Designing a minibinder against dTTP/UTP pyrophosphatase

The target is dTTP/UTP pyrophosphatase from Desulforamulus reducens, or possibly one domain of it, and the binder is a helical miniprotein of 64 residues.

Target sequence: MRPIILASASPRRQELLKNLGLEFEVQVSDVDENLEENISSGQLVEKLAERKAAAVALIRTQGLVIGADTIVVLGDKPLGKPTNREEAVQMLSNLQGKSHEVFTGLAVIDASTGQRVVTHQVTEVNFKTLTKDQIERYVDTGEPMDKAGGYAVQGLASIFIDSIRGCYFSVVGLPISKLADALRMFGVEIV

Starting binder: SVEEKIKSMISEIKNGDFDLDELKERLKELKKVRDKNFEILFDKDLMQGYKDVYRRVKEMEAAQ

Computed backbone of the complex, before any changes:
């Protein structure tokens, strides 16, 4: 059986994939994440997921390479990772009491043939109303600082989430249902 | 064409008489072209050429 390779250093994505009972390797290769095109958020995450998978597939003799990319979007504006405490507070202040969208792109590439599946998942996340004091206490835990949008759905910010419409796992970092479909196209069945 | 540019870059790295630092810089430039044009690199001959070039540079790096 050809190896499954996760082209991501994200511990969250590694854990999601591990929970499926799949044996896999982790291998990353640096890619240019700058896109100079005016494209939709779905196209953006698909292109970046594909770049990450392709960079690894092009240096392996065989394997199914999984790439992913996640962004948080509020009012058509992508939110990155906060660079400091004040930015994290501002991001969460903008998110509270509203819905926002999480886009995760997914690519699976057969390294031996170049055959690939590329797709994305959109998930709506609704935050309850938060006070500035709650936001500041959360930010001071440090949890926001390496997360797009300034929060982790699996962590302490879970208490802020009123509802999710879409795929919870995609918000974590990997759209598992779509991944299973893509793997089946390559003859890999989880169940 | 971009395909001809990629073929030329691969050939230079495979066949050129460059030191390791020069090869690393040329591989770095090839990676920039890769990221914008990866679909072209999934042609069977180009894919193998890229793999061969990458392996050469990495083996030379490890030997130092």

The site centres on a target helix that runs from charged E50 and R51, past several alanines, to hydrophobic L58 and I59. It is flanked by an acidic loop, S29 to D32, by R60 and T61, and by the strands and loop from I109 to R116.

The starting binder is the first running best, and each trial alters the running best of the moment. All structures and outcomes here are computed, and none has been confirmed by experiment.

Trial 1. Hypothetically, would K36E with F38S make this binder worse at binding the target or better? Prediction: worse. The binder's F38 lies against target E50, R51 and A54, whereas serine keeps only a backbone hydrogen bond to target R116. Position 36 just grazes target R51 as either residue. Lost ring packing may be the cost, but the charge reversal could also contribute.

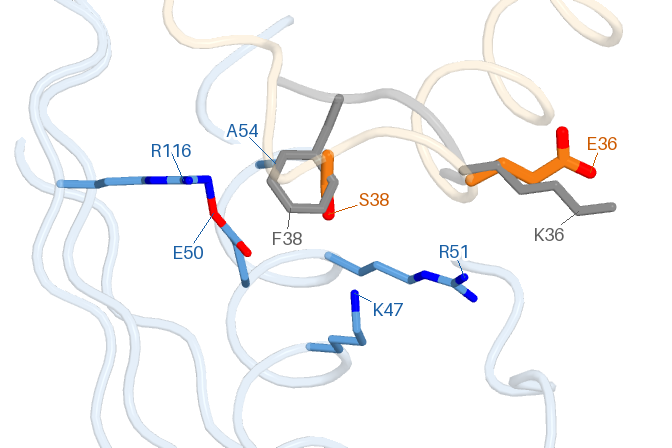
F38S and K36E near target K47, E50, R51, A54 and R116, with old side chains gray, new ones orange and target residues blue. Each close-up shows one of several predicted models, with close polar atoms joined by dashes; the text follows the consensus of the predictions, so the two can differ.

Trial 2. Is the F38H and K51Y variant a weaker or stronger partner for the target? Prediction: much weaker, it appears. The changes replace the ring lying on the target helix and a lysine that touches target L58, I59 and R60 and hydrogen bonds to the R60 backbone. The variant cannot be placed reliably, so its contacts offer no explanation.

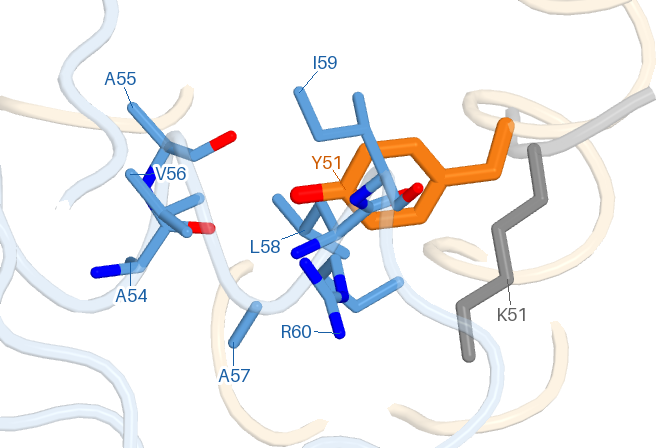
K51Y, with the variant laid onto the earlier design's pose, beside target A54 through R60.

Trial 3. Is the interaction with the target likely to be reinforced by Y54W? Prediction: no, likely undermined. Tyrosine and tryptophan both rest against target I59 from the binder's fourth helix. The larger ring finds no new partner, and the contacts do not explain the decline.

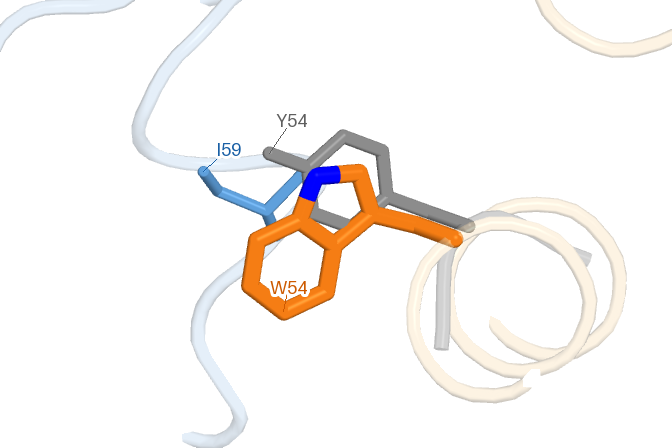
Y54W beside target I59.

Trial 4. Is R26K an upgrade over the running best for binding? Prediction: no, it's a sideways move. Neither side chain keeps in contact with the target from this spot in the second helix, and the charge is conserved, which probably explains the indifference. R26 stays.

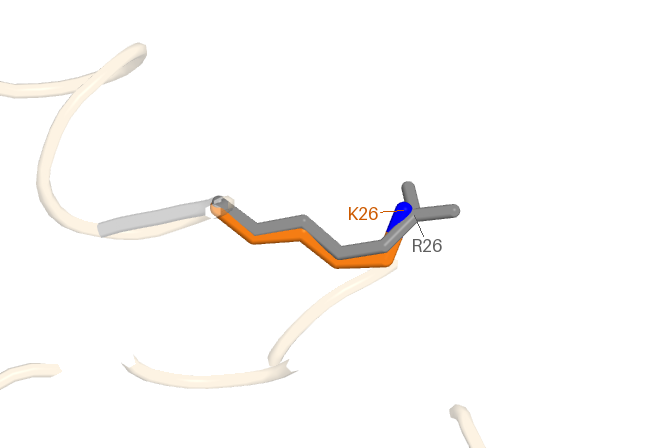
R26K, with no target residue near enough to draw.

Trial 5. Would the L41A and F42I variant be a stronger or a weaker candidate for binding the target? Prediction: far weaker, it seems. In the third helix, L41 leans on target L58, and F42 spreads across target A54, A57, L58, I109 and G114. Alanine scarcely reaches L58, and isoleucine meets target A54, L58 and R116. Binder M47 gains contact with target L58 and G114, but the smaller side chains probably cover this hydrophobic patch less well.

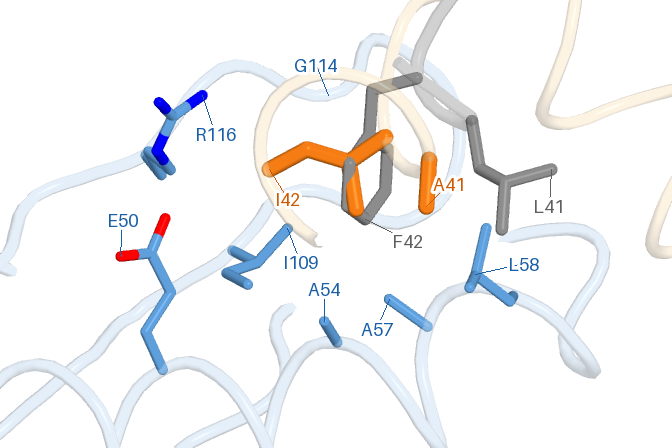
F42I and L41A among target residues including A54, A57, L58, I109 and G114.

Trial 6. Claim: the R34M and D35Q variant and the running best are expected to bind the target about equally. True or false? Prediction: false; the variant binds far worse. In the second helix, R34 hydrogen bonds to the backbone of target D30 and lies along A55 and L58, while D35 hydrogen bonds to the backbone of target D32 and, through its own backbone, to target R51. The variant has no trustworthy pose, so disruption of this network is only an inference.

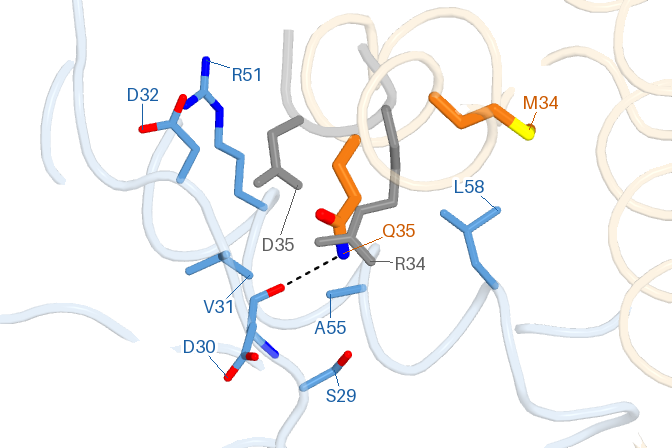
D35Q and R34M near target S29 through D32, R51, A55 and L58.

Trial 7. Hypothetically, would M47K with R55K make this binder worse at binding the target or better? Prediction: far better. In the fourth helix, M47 only brushes the target, but lysine lies against target L58 and hydrogen bonds to the backbones of A57, R60 and A111, whose carbonyl oxygens suit its ammonium group. Binder K51 trades its hydrogen bond to target R60 for one to T61. Position 55 has no lasting contact either way, so M47K is the likelier cause, though it is not isolated. Both changes are carried forward.

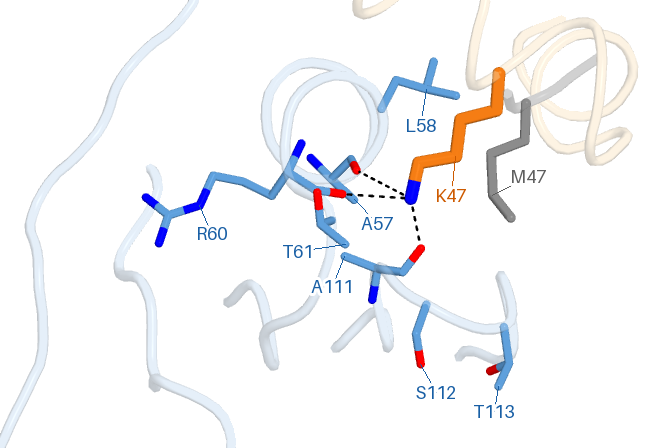
M47K among target A57, L58, R60, T61 and A111 through T113.

Trial 8. Is the D35N and Y50F variant a weaker or stronger partner for the target? Prediction: much weaker, it appears. Asparagine still touches target R51 but loses the aspartate's hydrogen bonds and its contact with target V31 and D32. Position 50 covers target L58 and I59 with either ring. This points toward D35N, without clearing the loss of the tyrosine hydroxyl.

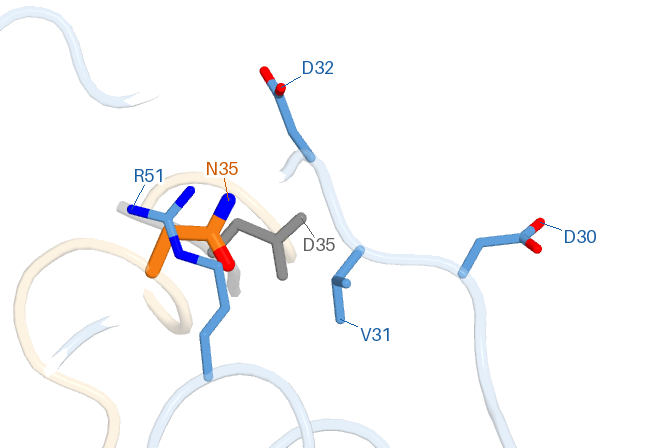
D35N beside target D30, V31, D32 and R51.

Trial 9. Is the interaction with the target likely to be reinforced by F38S? Prediction: yes, likely reinforced. In the running best, F38 sits against target E50, A54 and R116. Serine instead hydrogen bonds to R116, and a small polar group may suit this charged edge of the site. The same change fares differently in trial 1, where it comes with K36E and precedes M47K and R55K, so context seems to matter. F38S is carried forward.

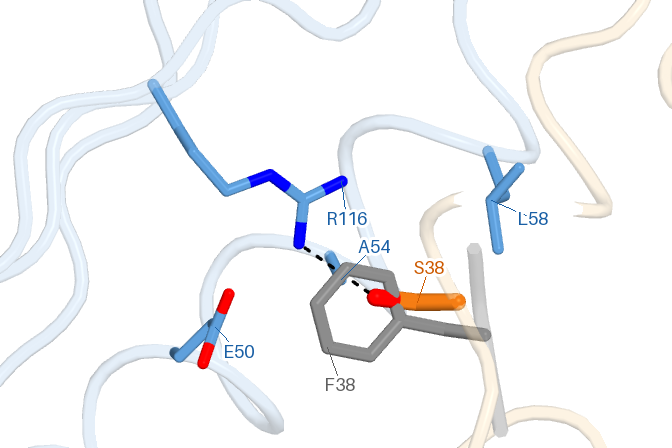
F38S near target E50, A54, L58 and R116.

Trial 10. Is K31E an upgrade over the running best for binding? Prediction: no, it's a large downgrade. K31, in the second helix, forms a salt bridge with target D30, while glutamate holds no stable contact. Binder S38 also loses its bond to target R116, and binder F42 and Y50 lose some packing. A negative charge facing the acidic loop plausibly unsettles the wider interface.

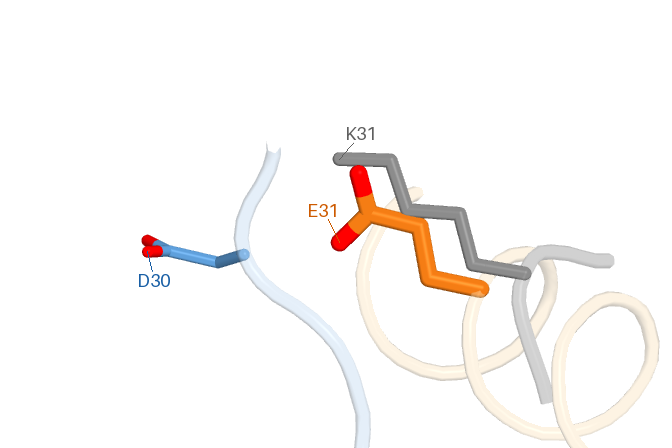
K31E beside target D30.

Trial 11. Would the R34I and S38D variant be a stronger or a weaker candidate for binding the target? Prediction: weaker, it seems. Isoleucine gives up the arginine's bond to the target D30 backbone and only skims L58. Aspartate touches target A54 and forms a salt bridge with R116, but sits near the like charge of E50. That bridge and new hydrogen bonds from binder K31 to target S29 and D30 apparently fail to offset the costs.

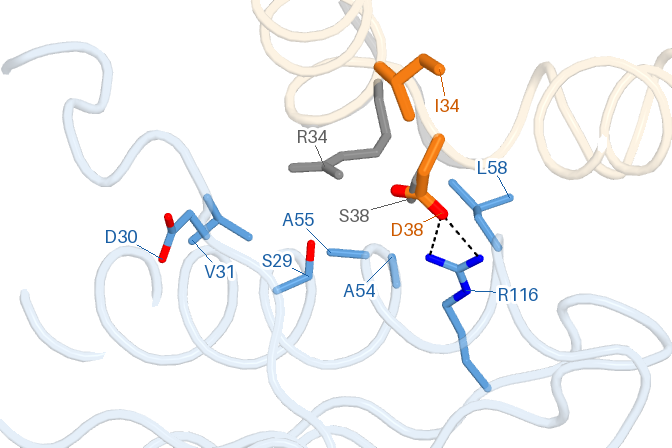
S38D and R34I among target residues including D30, A54, L58 and R116.

Trial 12. Claim: the R34Y and Y50G variant and the running best are expected to bind the target about equally. True or false? Prediction: false; the variant binds far worse. The changes remove the arginine that reaches target D30 and the ring covering target L58 and I59. Glycine may also loosen the fourth helix, but no dependable pose emerges to separate these effects.

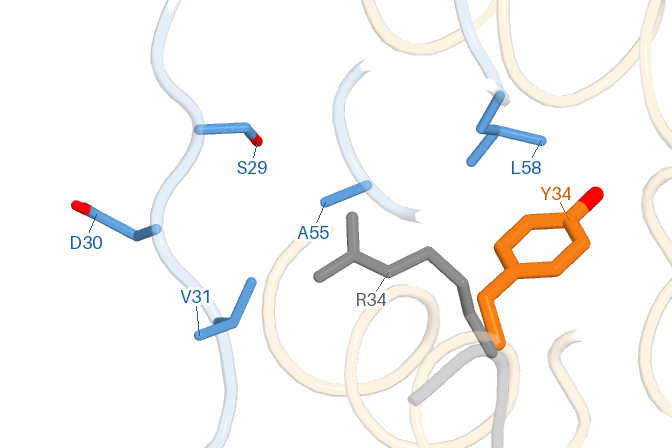
R34Y near target S29, D30, V31, A55 and L58.

Trial 13. Hypothetically, would F42T with Y54M make this binder worse at binding the target or better? Prediction: far worse. In the running best, F42 spans target A57, L58, I109, A111 and G114, and Y54 meets target I59. The variant's placement is uncertain. Threonine is probably too small and polar for this patch, in keeping with trial 5, though Y54M may share the blame.

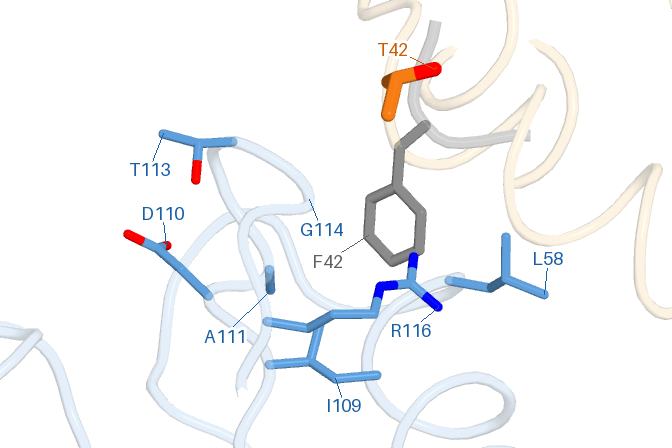
F42T among target residues including L58, I109, A111 and G114.

Trial 14. Is the K31R and K51E variant a weaker or stronger partner for the target? Prediction: much weaker, it appears. Arginine preserves the salt bridge to target D30, while glutamate stays against target I59 but loses the hydrogen bond to T61. Binder S38 and L41 also lose their holds on target R116 and L58. The charge reversal is the likelier culprit, although the changes are not separated.

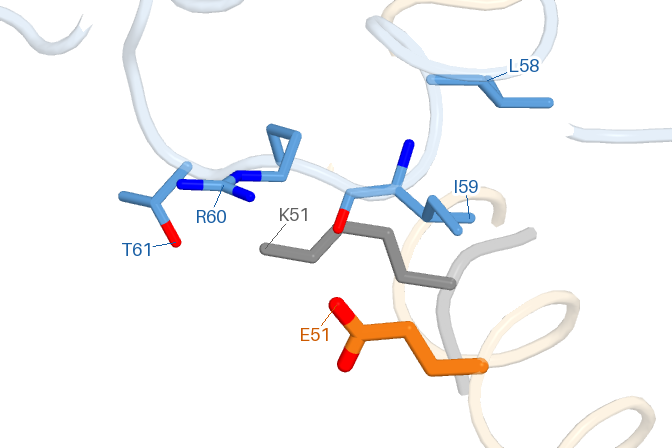
K51E beside target L58, I59, R60 and T61.

Trial 15. Is the interaction with the target likely to be reinforced by K31Q with K51M? Prediction: no, likely left as is. Glutamine drops the salt bridge to target D30, and methionine drops the bond to target T61 while still touching I59. Those polar links therefore look dispensable, suggesting that trials 10 and 14 suffer more from added negative charge than from lost bonds. The running best keeps both lysines.

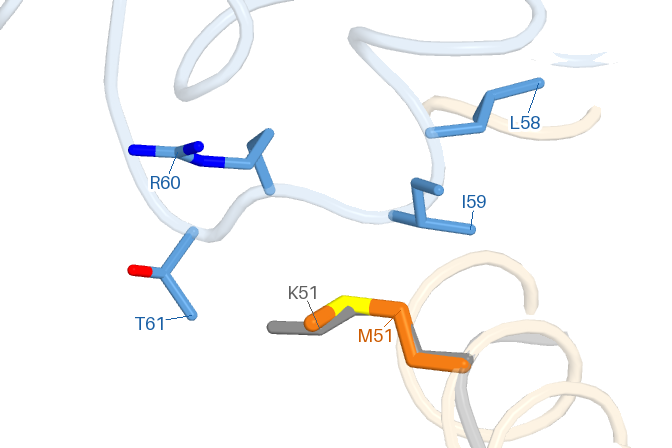
K51M beside target L58, I59, R60 and T61.

Trial 16. Is D43P with K47M an upgrade over the running best for binding? Prediction: no, it's a large downgrade. Methionine touches target I59 and R60 but cannot donate the lysine's hydrogen bonds. The binder shifts, and its F42 leaves target A57 and I109. Position 43 has no persistent target contact as either residue, yet proline could reshape its loop, so either change may contribute.

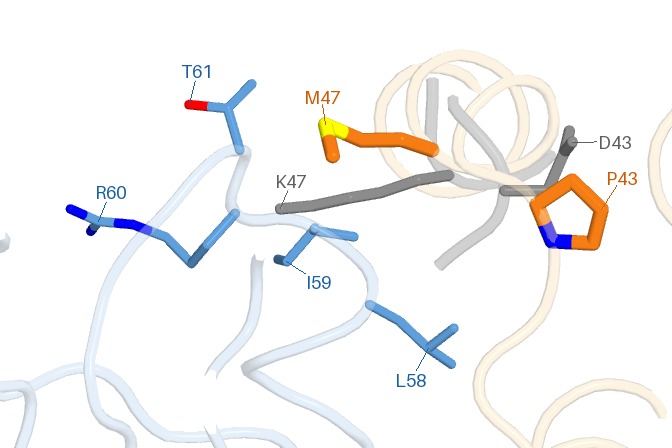
K47M and D43P, with the old binder laid onto the new pose, near target L58 through T61.

Trial 17. Would the S38F and K47S variant be a stronger or a weaker candidate for binding the target? Prediction: far weaker, it seems. Phenylalanine exchanges the hydrogen bond to target R116 for packing against E50, A54, I109 and R116. Serine at 47 loses hold of the target, presumably being too short to reach the backbone groups, and binder K51 lets go of target T61. Given trial 9, both changes probably cost something.

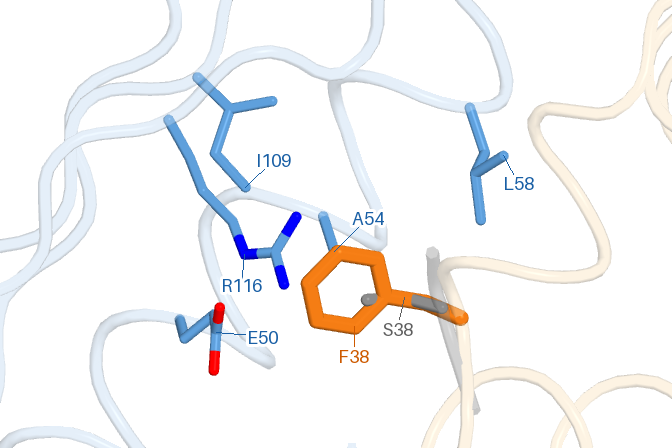
S38F near target E50, A54, L58, I109 and R116.

Trial 18. Claim: the E39K variant and the running best are expected to bind the target about equally. True or false? Prediction: true, about equally. E39, in the third helix, lies near the like charge of target E50, whereas lysine rests against target R116. Leaving one like-charged neighbour for another may cancel any benefit. E39 stays.

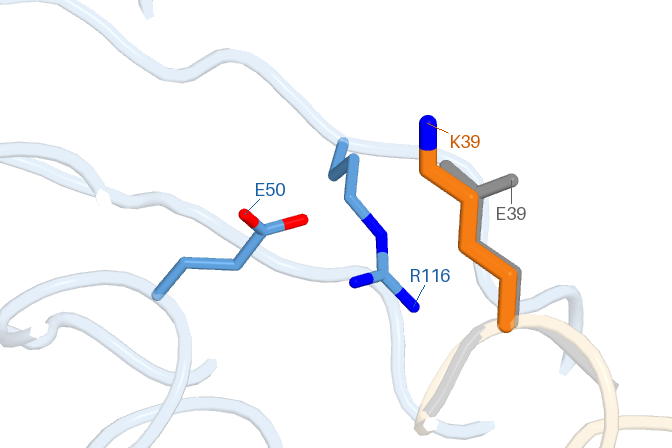
E39K near target E50 and R116.

The overall best is the design from trial 9. It carries F38S, M47K and R55K and is predicted to bind far better than the start, with a confidently modelled interface.

Final binder: SVEEKIKSMISEIKNGDFDLDELKERLKELKKVRDKNSEILFDKDLKQGYKDVYKRVKEMEAAQ

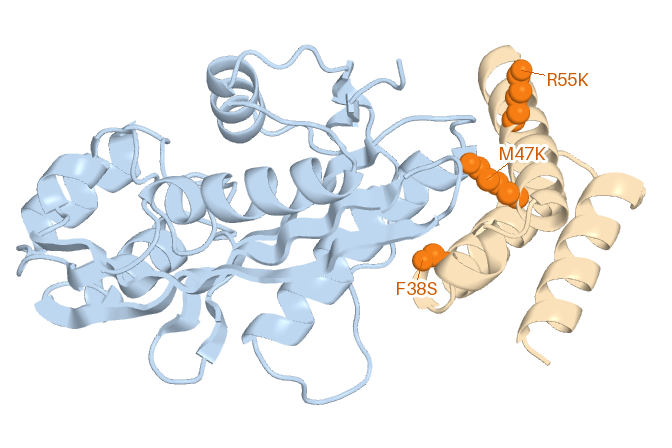
The whole final complex, with the target pale blue, the binder pale orange and side chains that differ from the start as orange spheres.

The predictions favor a binder that covers the hydrophobic patch around target L58 and I59 with large side chains: leucine at 41, phenylalanine at 42 and tyrosines at 50 and 54. Around this patch they favor hydrogen bonds to the target's backbone, with binder R34 and D35 engaging the acidic loop and binder K47 reaching target A57, R60 and A111. Most of this evidence comes from paired changes. With K47 and K55 in place, serine at binder position 38, bonded to target R116, is preferred to phenylalanine.

Binder positions 31 and 51 appear to accept lysines or the neutral pair glutamine and methionine, but glutamate is best avoided at either. The predictions also argue against shrinking the hydrophobic cover, enlarging Y54 to tryptophan, or replacing the side chains at 34, 35 and 47 that bond to the target's backbone.